Client: The target is a bacterial DUF5615 domain-containing protein: MKLYLDADLSPRIAAALRARGVDTASAHEVGMARASDPEQLAFAAREARCLVTADVRHFRTLGVEAVREQRPHAGIILSSPRFRGAIGAIVGALARVAPRYPGGLGEYDVIYLTREPAR

The starting nanobody is: QVQLQESGGGLVQPGGSLRLSCAASGFTVSDYDMSWVRQAPGEGREWVSYIIGGDGTTYYADSVKGRFTIARDNVKNTLYLLMDSLKSDDTAVYYCARVRDEDDDEGEVVPLFVWGQGTQVTVSS

In silico complex, binder last:
């Protein structure tokens, strides 16, 4: 799974994921930090990267609209608000999830990434 | 507990009609965006029809527009797909789907859509 972090996620998450062998780009690293949410999703789709975002409400809406309008993308991962400020937890969760989808997500797939309770 | 159970599939001749039902429990159908999705053997899932929660605005894939109608019955809490002028290309397993509330399930990964188990439609001469 190849990832693209939108502008509301720290580029330090992308760097940490790459150090763990997860192919990850950030909107901040590619000069897209000021692009609109539809532009972010379109860019991620062109790069065959699953978009990761903390803007759950807006990208959930874009995911639903993509189905209605039959505009495929490379997948959307909605990061739970429970990850807010927890870079290590987000990095850990994405590093666990990415190997489960070696071919990435489907053209209309949207998933919530939840923060599991500590064991 | 949210559950979706499709029924009404079967074998029909080309040009025939079917009504699919999706009985819902654990939520009110009219409050949620709902859809019908189909999957033919060896193919990916194709979104067929969509209905907006609340106002009931409807959308259709071009492949079914004018032939299929999505509807809901709030008394029976049921989503329908009325299929007319059926063609062999409509042969598939048909699923109803609801857009999930946010992270209301257990697990690290929760899909946005809740799916039923599906009902088989076969259009054959």
């Amino acid at each position: 799974m190849k990832l693209y972090l939108d502008a509301d996620l720290s580029p330090r998450i992308a760097a940490a994921l790459r150090a763990r062998g997860v192919d990850t780009a950030s909107a901040h690293e590619v000069g897209m930090a000021r692009a609109s949410d539809p532009e972010q999703l379109a860019f991620a789709a062109r790069e065959a990267r699953c978009l990761v975002t903390a803007d759950v409400r807006h990208f959930r809406t874009l995911g639903v609209e993509a189905v209605r309008e039959q505009r495929p993308h490379a997948g959307i991962i909605l990061s739970s608000p429970r990850f807010r400020g927890a870079i290590g937890a987000i990095v850990g969760a994405l590093a666990r999830v990415a190997p489960r989808y070696p071919g990435g997500l489907g053209e209309y797939d949207v998933i919530y990434l939840t923060r599991e309770p500590a064991r | 507990q949210v559950q979706l159970q499709e029924s009404g599939g079967g074998l029909v001749q080309p040009g025939g009609s079917l009504r699919l039902s999706c009985a819902a429990s654990g939520f009110t159908v009219s409050d949620y965006d709902m859809s019908w999705v189909r999957q033919a053997p060896g193919e990916g899932r194709e979104w067929v029809s969509y209905i907006i929660g609340g106002d009931g605005t409807t959308y259709y894939a071009d492949s079914v527009k004018g032939r299929f109608t999505i509807a809901r019955d709030n008394v029976k809490n049921t989503l329908y797909l009325l299929m007319d002028s059926l063609k062999s290309d409509d042969t598939a397993v048909y699923y109803c789907a609801r857009v999930r509330d946010e992270d209301d399930d257990e697990g690290e990964v929760v899909p946005l859509f809740v799916w039923g188990q599906g009902t088989q439609v076969t259009v054959s001469s």

Consultant: All structures and binding effects here are computed, not measured, and may be mistaken.

Client: With each chain numbered sequentially, the first trial is D105V in the binder's CDR3. What happens?

Consultant: Predicted affinity is higher. D105 has no lasting contact with the target, whereas valine rests against target Y112. A small nonpolar side chain probably suits that aromatic ring better than a carboxylate. A few contacts elsewhere disappear, but this becomes the running best.

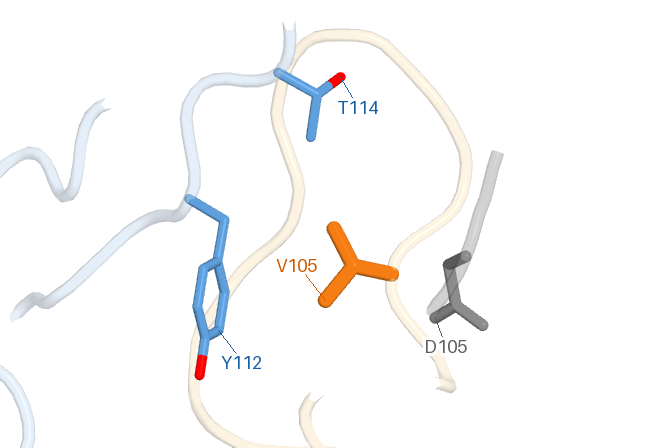
D105V near target Y112 and T114, with the old side chain gray, the new one orange and target residues blue. The close-ups each come from a single predicted structure, whose polar contacts are dashed; the text counts only contacts that most of the models share.

Client: What about E102N, in the same loop?

Consultant: That design is less likely to bind, by the model. E102 grazes target V56, R57, R60 and Y112, while asparagine only brushes Y112. Losing a negative charge near two arginines may outweigh the contacts gained elsewhere. E102 stays.

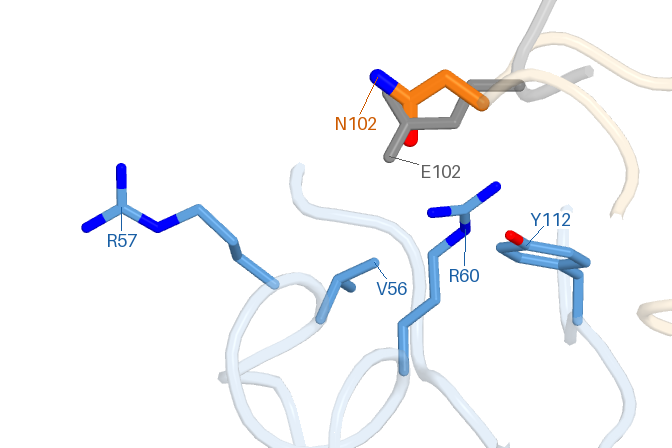
E102N with target V56, R57, R60 and Y112.

Client: How does Y50L fare in CDR2?

Consultant: It is predicted to be harmless, with no gain. Tyrosine lies against V67 and R68 on a target helix, and leucine keeps only the R68 contact, which apparently suffices. The running best retains Y50.

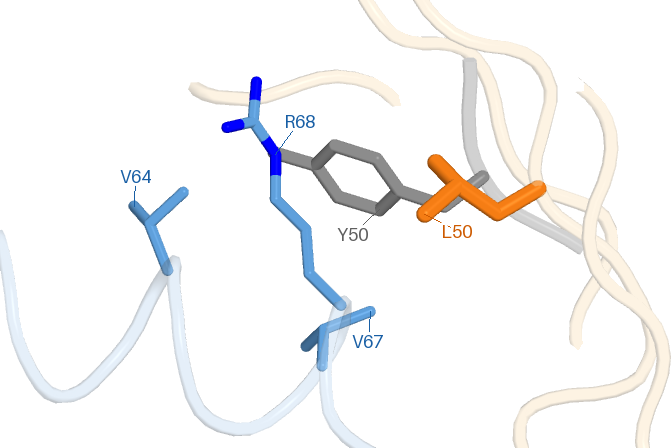
Y50L beside target V64, V67 and R68.

Client: And V109S in CDR3?

Consultant: Predicted affinity is lower, so valine stays. V109 nestles against target R100 and I111, and serine trades that packing for a hydrogen bond to target R100. The bond seems a poor substitute for nonpolar contact.

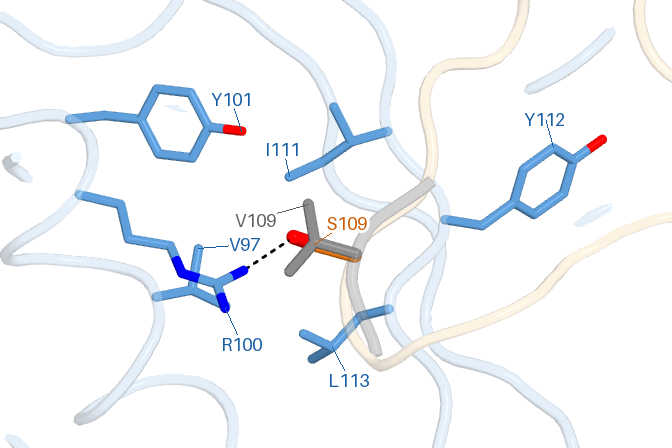
V109S among target residues including V97, R100 and I111.

Client: What does L112W do in CDR3?

Consultant: It is predicted to destabilize the complex severely, and is dropped. Binder L112 fits against target R60, V110 and Y112, and pairs its backbone with target V110 on a strand. With tryptophan, the model finds no reliable binding arrangement. The large ring may not fit where the backbones meet.

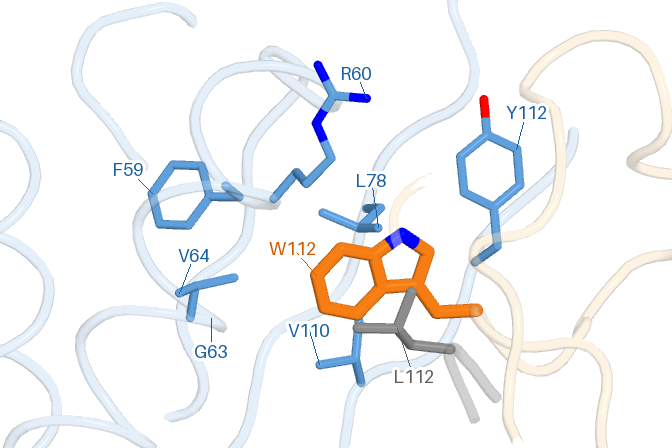
L112W among target residues including R60, V110 and Y112.

Client: And R100D, in the binder's CDR3?

Consultant: The design is far less likely to bind, by the model. Binder R100 makes a backbone hydrogen bond to target R60, and with aspartate the binder's placement becomes uncertain. A backbone contact doesn't explain this, though reversing the charge might reshape an already acidic loop. Arginine stays.

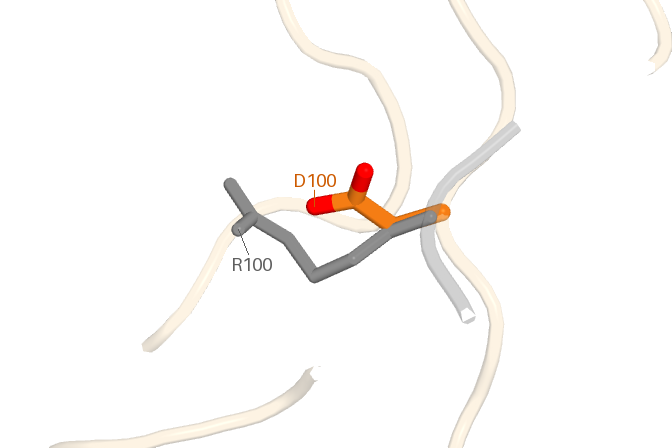
The binder's R100D replacement, with no target residue close enough to draw.

Client: What comes of D104E in CDR3?

Consultant: This replacement is predicted to be helpful, and joins D105V in the running best. Neither residue touches the target consistently, so the contacts leave the gain unexplained.

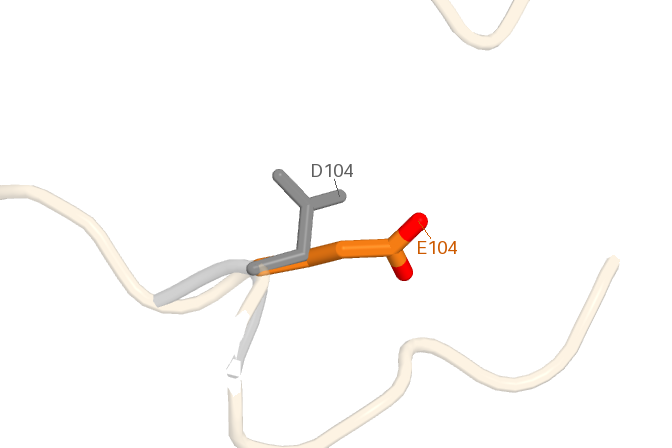
D104E, with no target residue near enough to show.

Client: How about G107S, further along the loop?

Consultant: It is predicted to be harmful. G107 makes backbone hydrogen bonds to T114 and E116 in a target loop, while serine loses both and only skims T114. Glycine may allow a backbone shape that other residues resist, and it is kept.

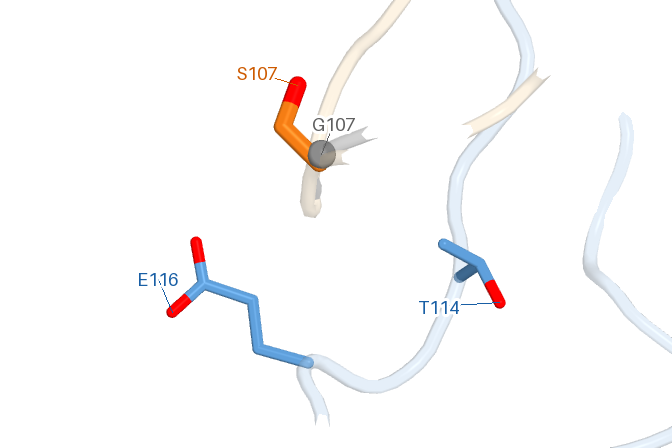
G107S beside target T114 and E116.

Client: Back in CDR2, what does Y59E do?

Consultant: It lowers predicted affinity. Tyrosine lies against target R68, which glutamate hardly reaches despite its opposite charge. The lost packing probably matters more than the contacts that appear elsewhere. Y59 remains.

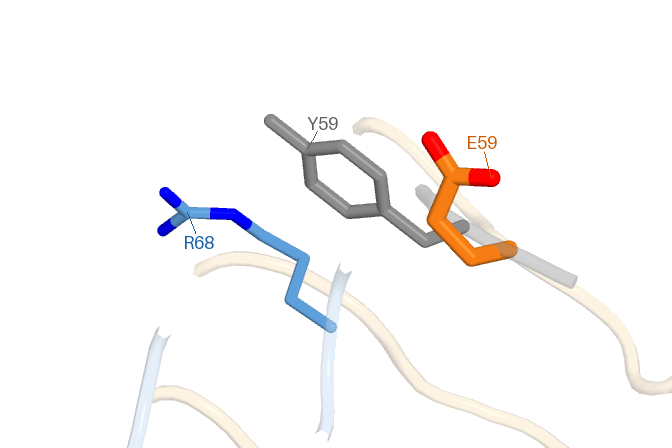
Y59E next to target R68.

Client: What about V109T in CDR3?

Consultant: Predicted affinity is about the same, so the running best keeps valine. Threonine preserves valine's current contacts with target V97 and I111 and adds a hydrogen bond to target R100. Serine makes that bond too, which suggests that the branched shape and its packing are what count.

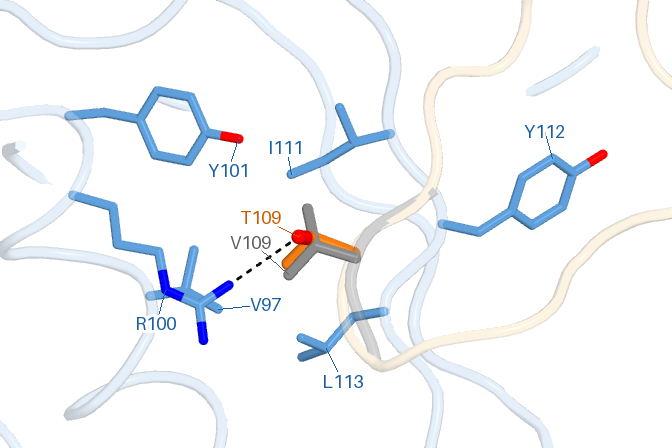
V109T among target residues including V97, R100 and I111.

Client: And V99L, near the start of CDR3?

Consultant: It is predicted to stabilize the complex. Valine only brushes target R60 and V64, whereas leucine settles against both. Its extra reach probably fills space along that helix. The running best now carries V99L as well.

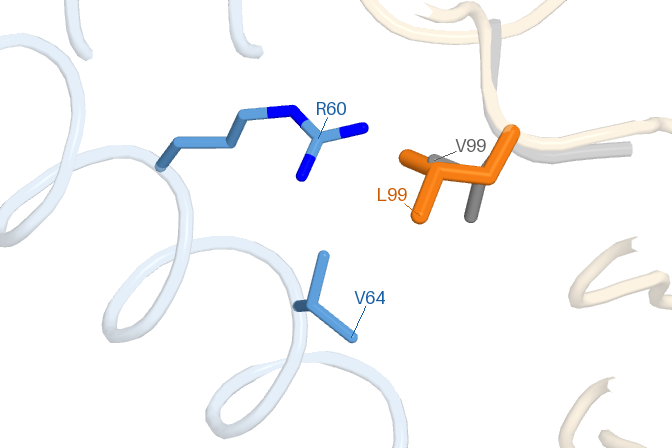
V99L beside target R60 and V64.

Client: How does Y59H compare in CDR2?

Consultant: The design is about as likely to bind, by the model. Histidine offers another flat ring and keeps the contact with target R68. It isn't carried forward.

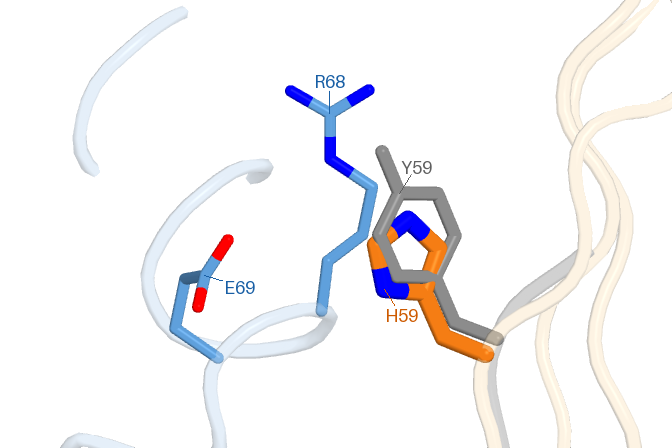
Y59H with target R68 and E69.

Client: What happens with D101N in CDR3?

Consultant: The replacement is predicted to be neutral, and D101 stays. Both residues make only glancing contact with target R60, so this charge seems dispensable. Binder V109 gains a contact with target R100, without evident benefit.

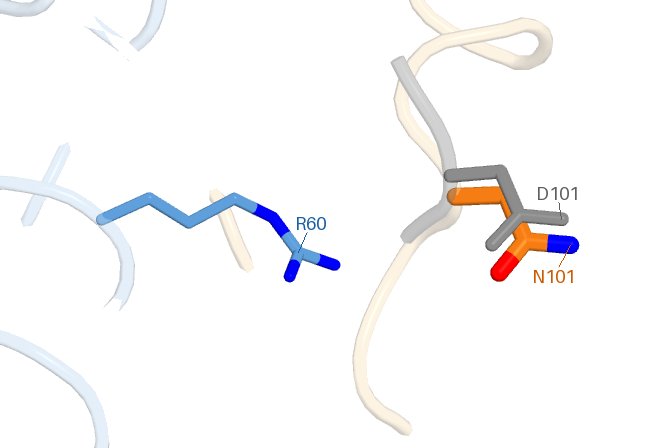
D101N near target R60.

Client: And Y59Q in CDR2?

Consultant: Predicted affinity is essentially unchanged, so tyrosine stays. Glutamine also lies against target R68, suggesting that a ring is optional. Of the residues tried here, only glutamate loses that packing, and only glutamate does worse.

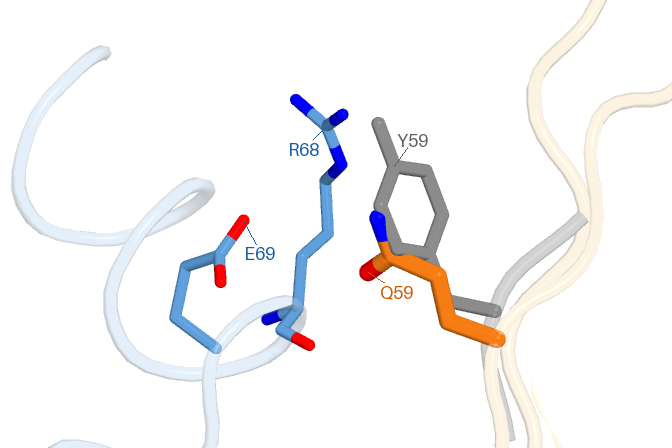
Y59Q with target R68 and E69.

Client: What does V105Y do in CDR3?

Consultant: It is predicted to be very harmful. Tyrosine sits against target Y112 just as valine does, so the contacts don't account for the drop. Its bulk or hydroxyl may be hard to accommodate. Valine is retained.

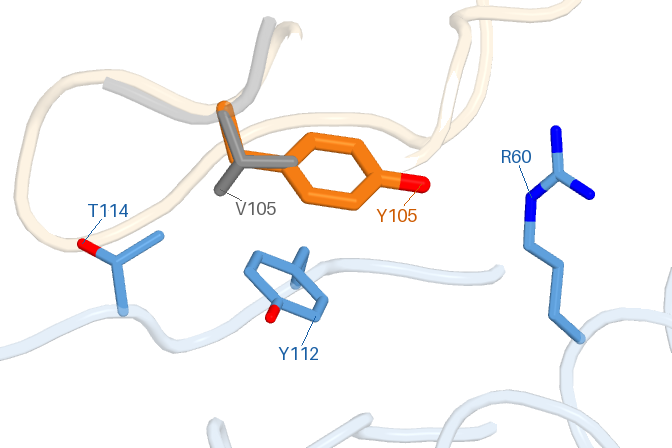
V105Y near target R60, Y112 and T114.

Client: And V105F?

Consultant: This design is less likely to bind than the running best, by the model, and is set aside. Phenylalanine keeps the contact with target Y112 and even adds T114. Its loss is smaller than tyrosine's, so ring bulk may carry one cost and the hydroxyl another.

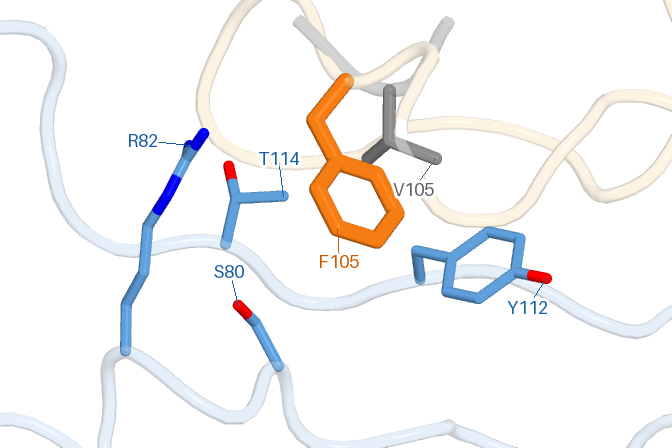
V105F near target S80, R82, Y112 and T114.

Client: How does G107L fare in that loop?

Consultant: Predicted affinity is far lower, and glycine stays. The backbone hydrogen bond to target T114 gives way to a faint touch. As with serine, a side chain seems to disturb the close approach, and the larger one costs more.

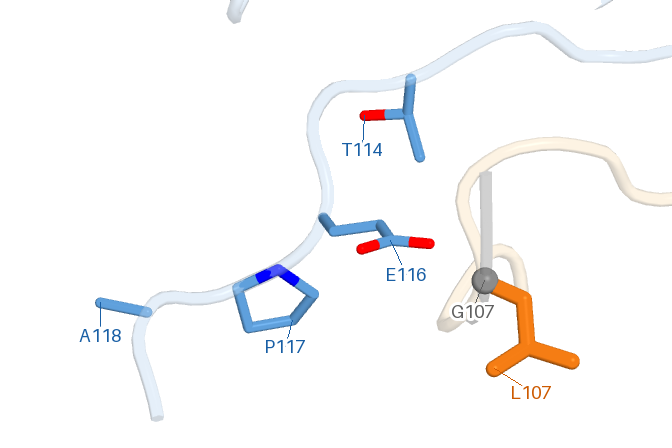
G107L beside target T114, E116, P117 and A118.

Client: Which design is best overall?

Consultant: The one with V99L, D104E and D105V. Its predicted affinity is far higher than the starting design's, and its interface is modelled with confidence. Its sequence is: QVQLQESGGGLVQPGGSLRLSCAASGFTVSDYDMSWVRQAPGEGREWVSYIIGGDGTTYYADSVKGRFTIARDNVKNTLYLLMDSLKSDDTAVYYCARLRDEDEVEGEVVPLFVWGQGTQVTVSS

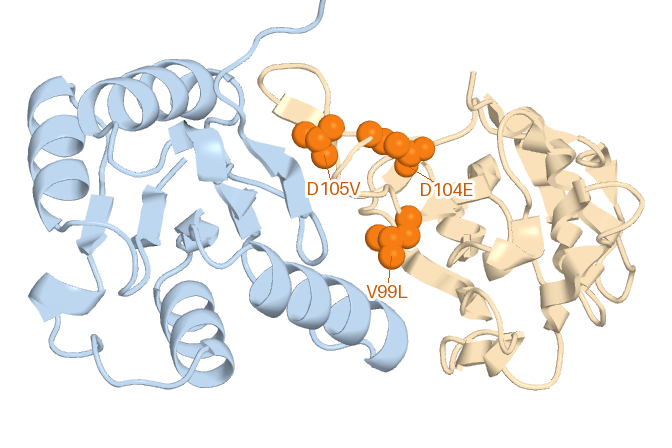
The final complex, with the target pale blue, the binder pale orange and the V99L, D104E and D105V side chains as orange spheres.

Client: So what does this target want from a binder?

Consultant: The predictions favor a CDR3 that runs along a target strand and the loop after it. Binder E108, V110 and L112 pair their backbones with target T114, Y112 and V110, respectively, and glycine at binder position 107 adds a backbone bond to target T114.

Around that pairing, they favor modest nonpolar side chains on the binder: leucine at 112, leucine at 99 against target R60 and V64, and valine at 105 against target Y112. Position 109 takes valine or the similarly shaped threonine against target I111. Binder E102 and E108 form salt bridges with target R57 and R96, respectively. Arginine at binder 100 and glutamate at 104 are also preferred to aspartate, for less clear reasons.

In a second patch, binder W47, Y50, I52 and Y59 cover target V67 and R68. It looks more tolerant, accepting leucine at 50 and histidine or glutamine at 59.

The predictions argue against large rings at binder positions 105 and 112, a side chain at 107, serine at 109, asparagine at 102, and acidic residues at 59 and 100.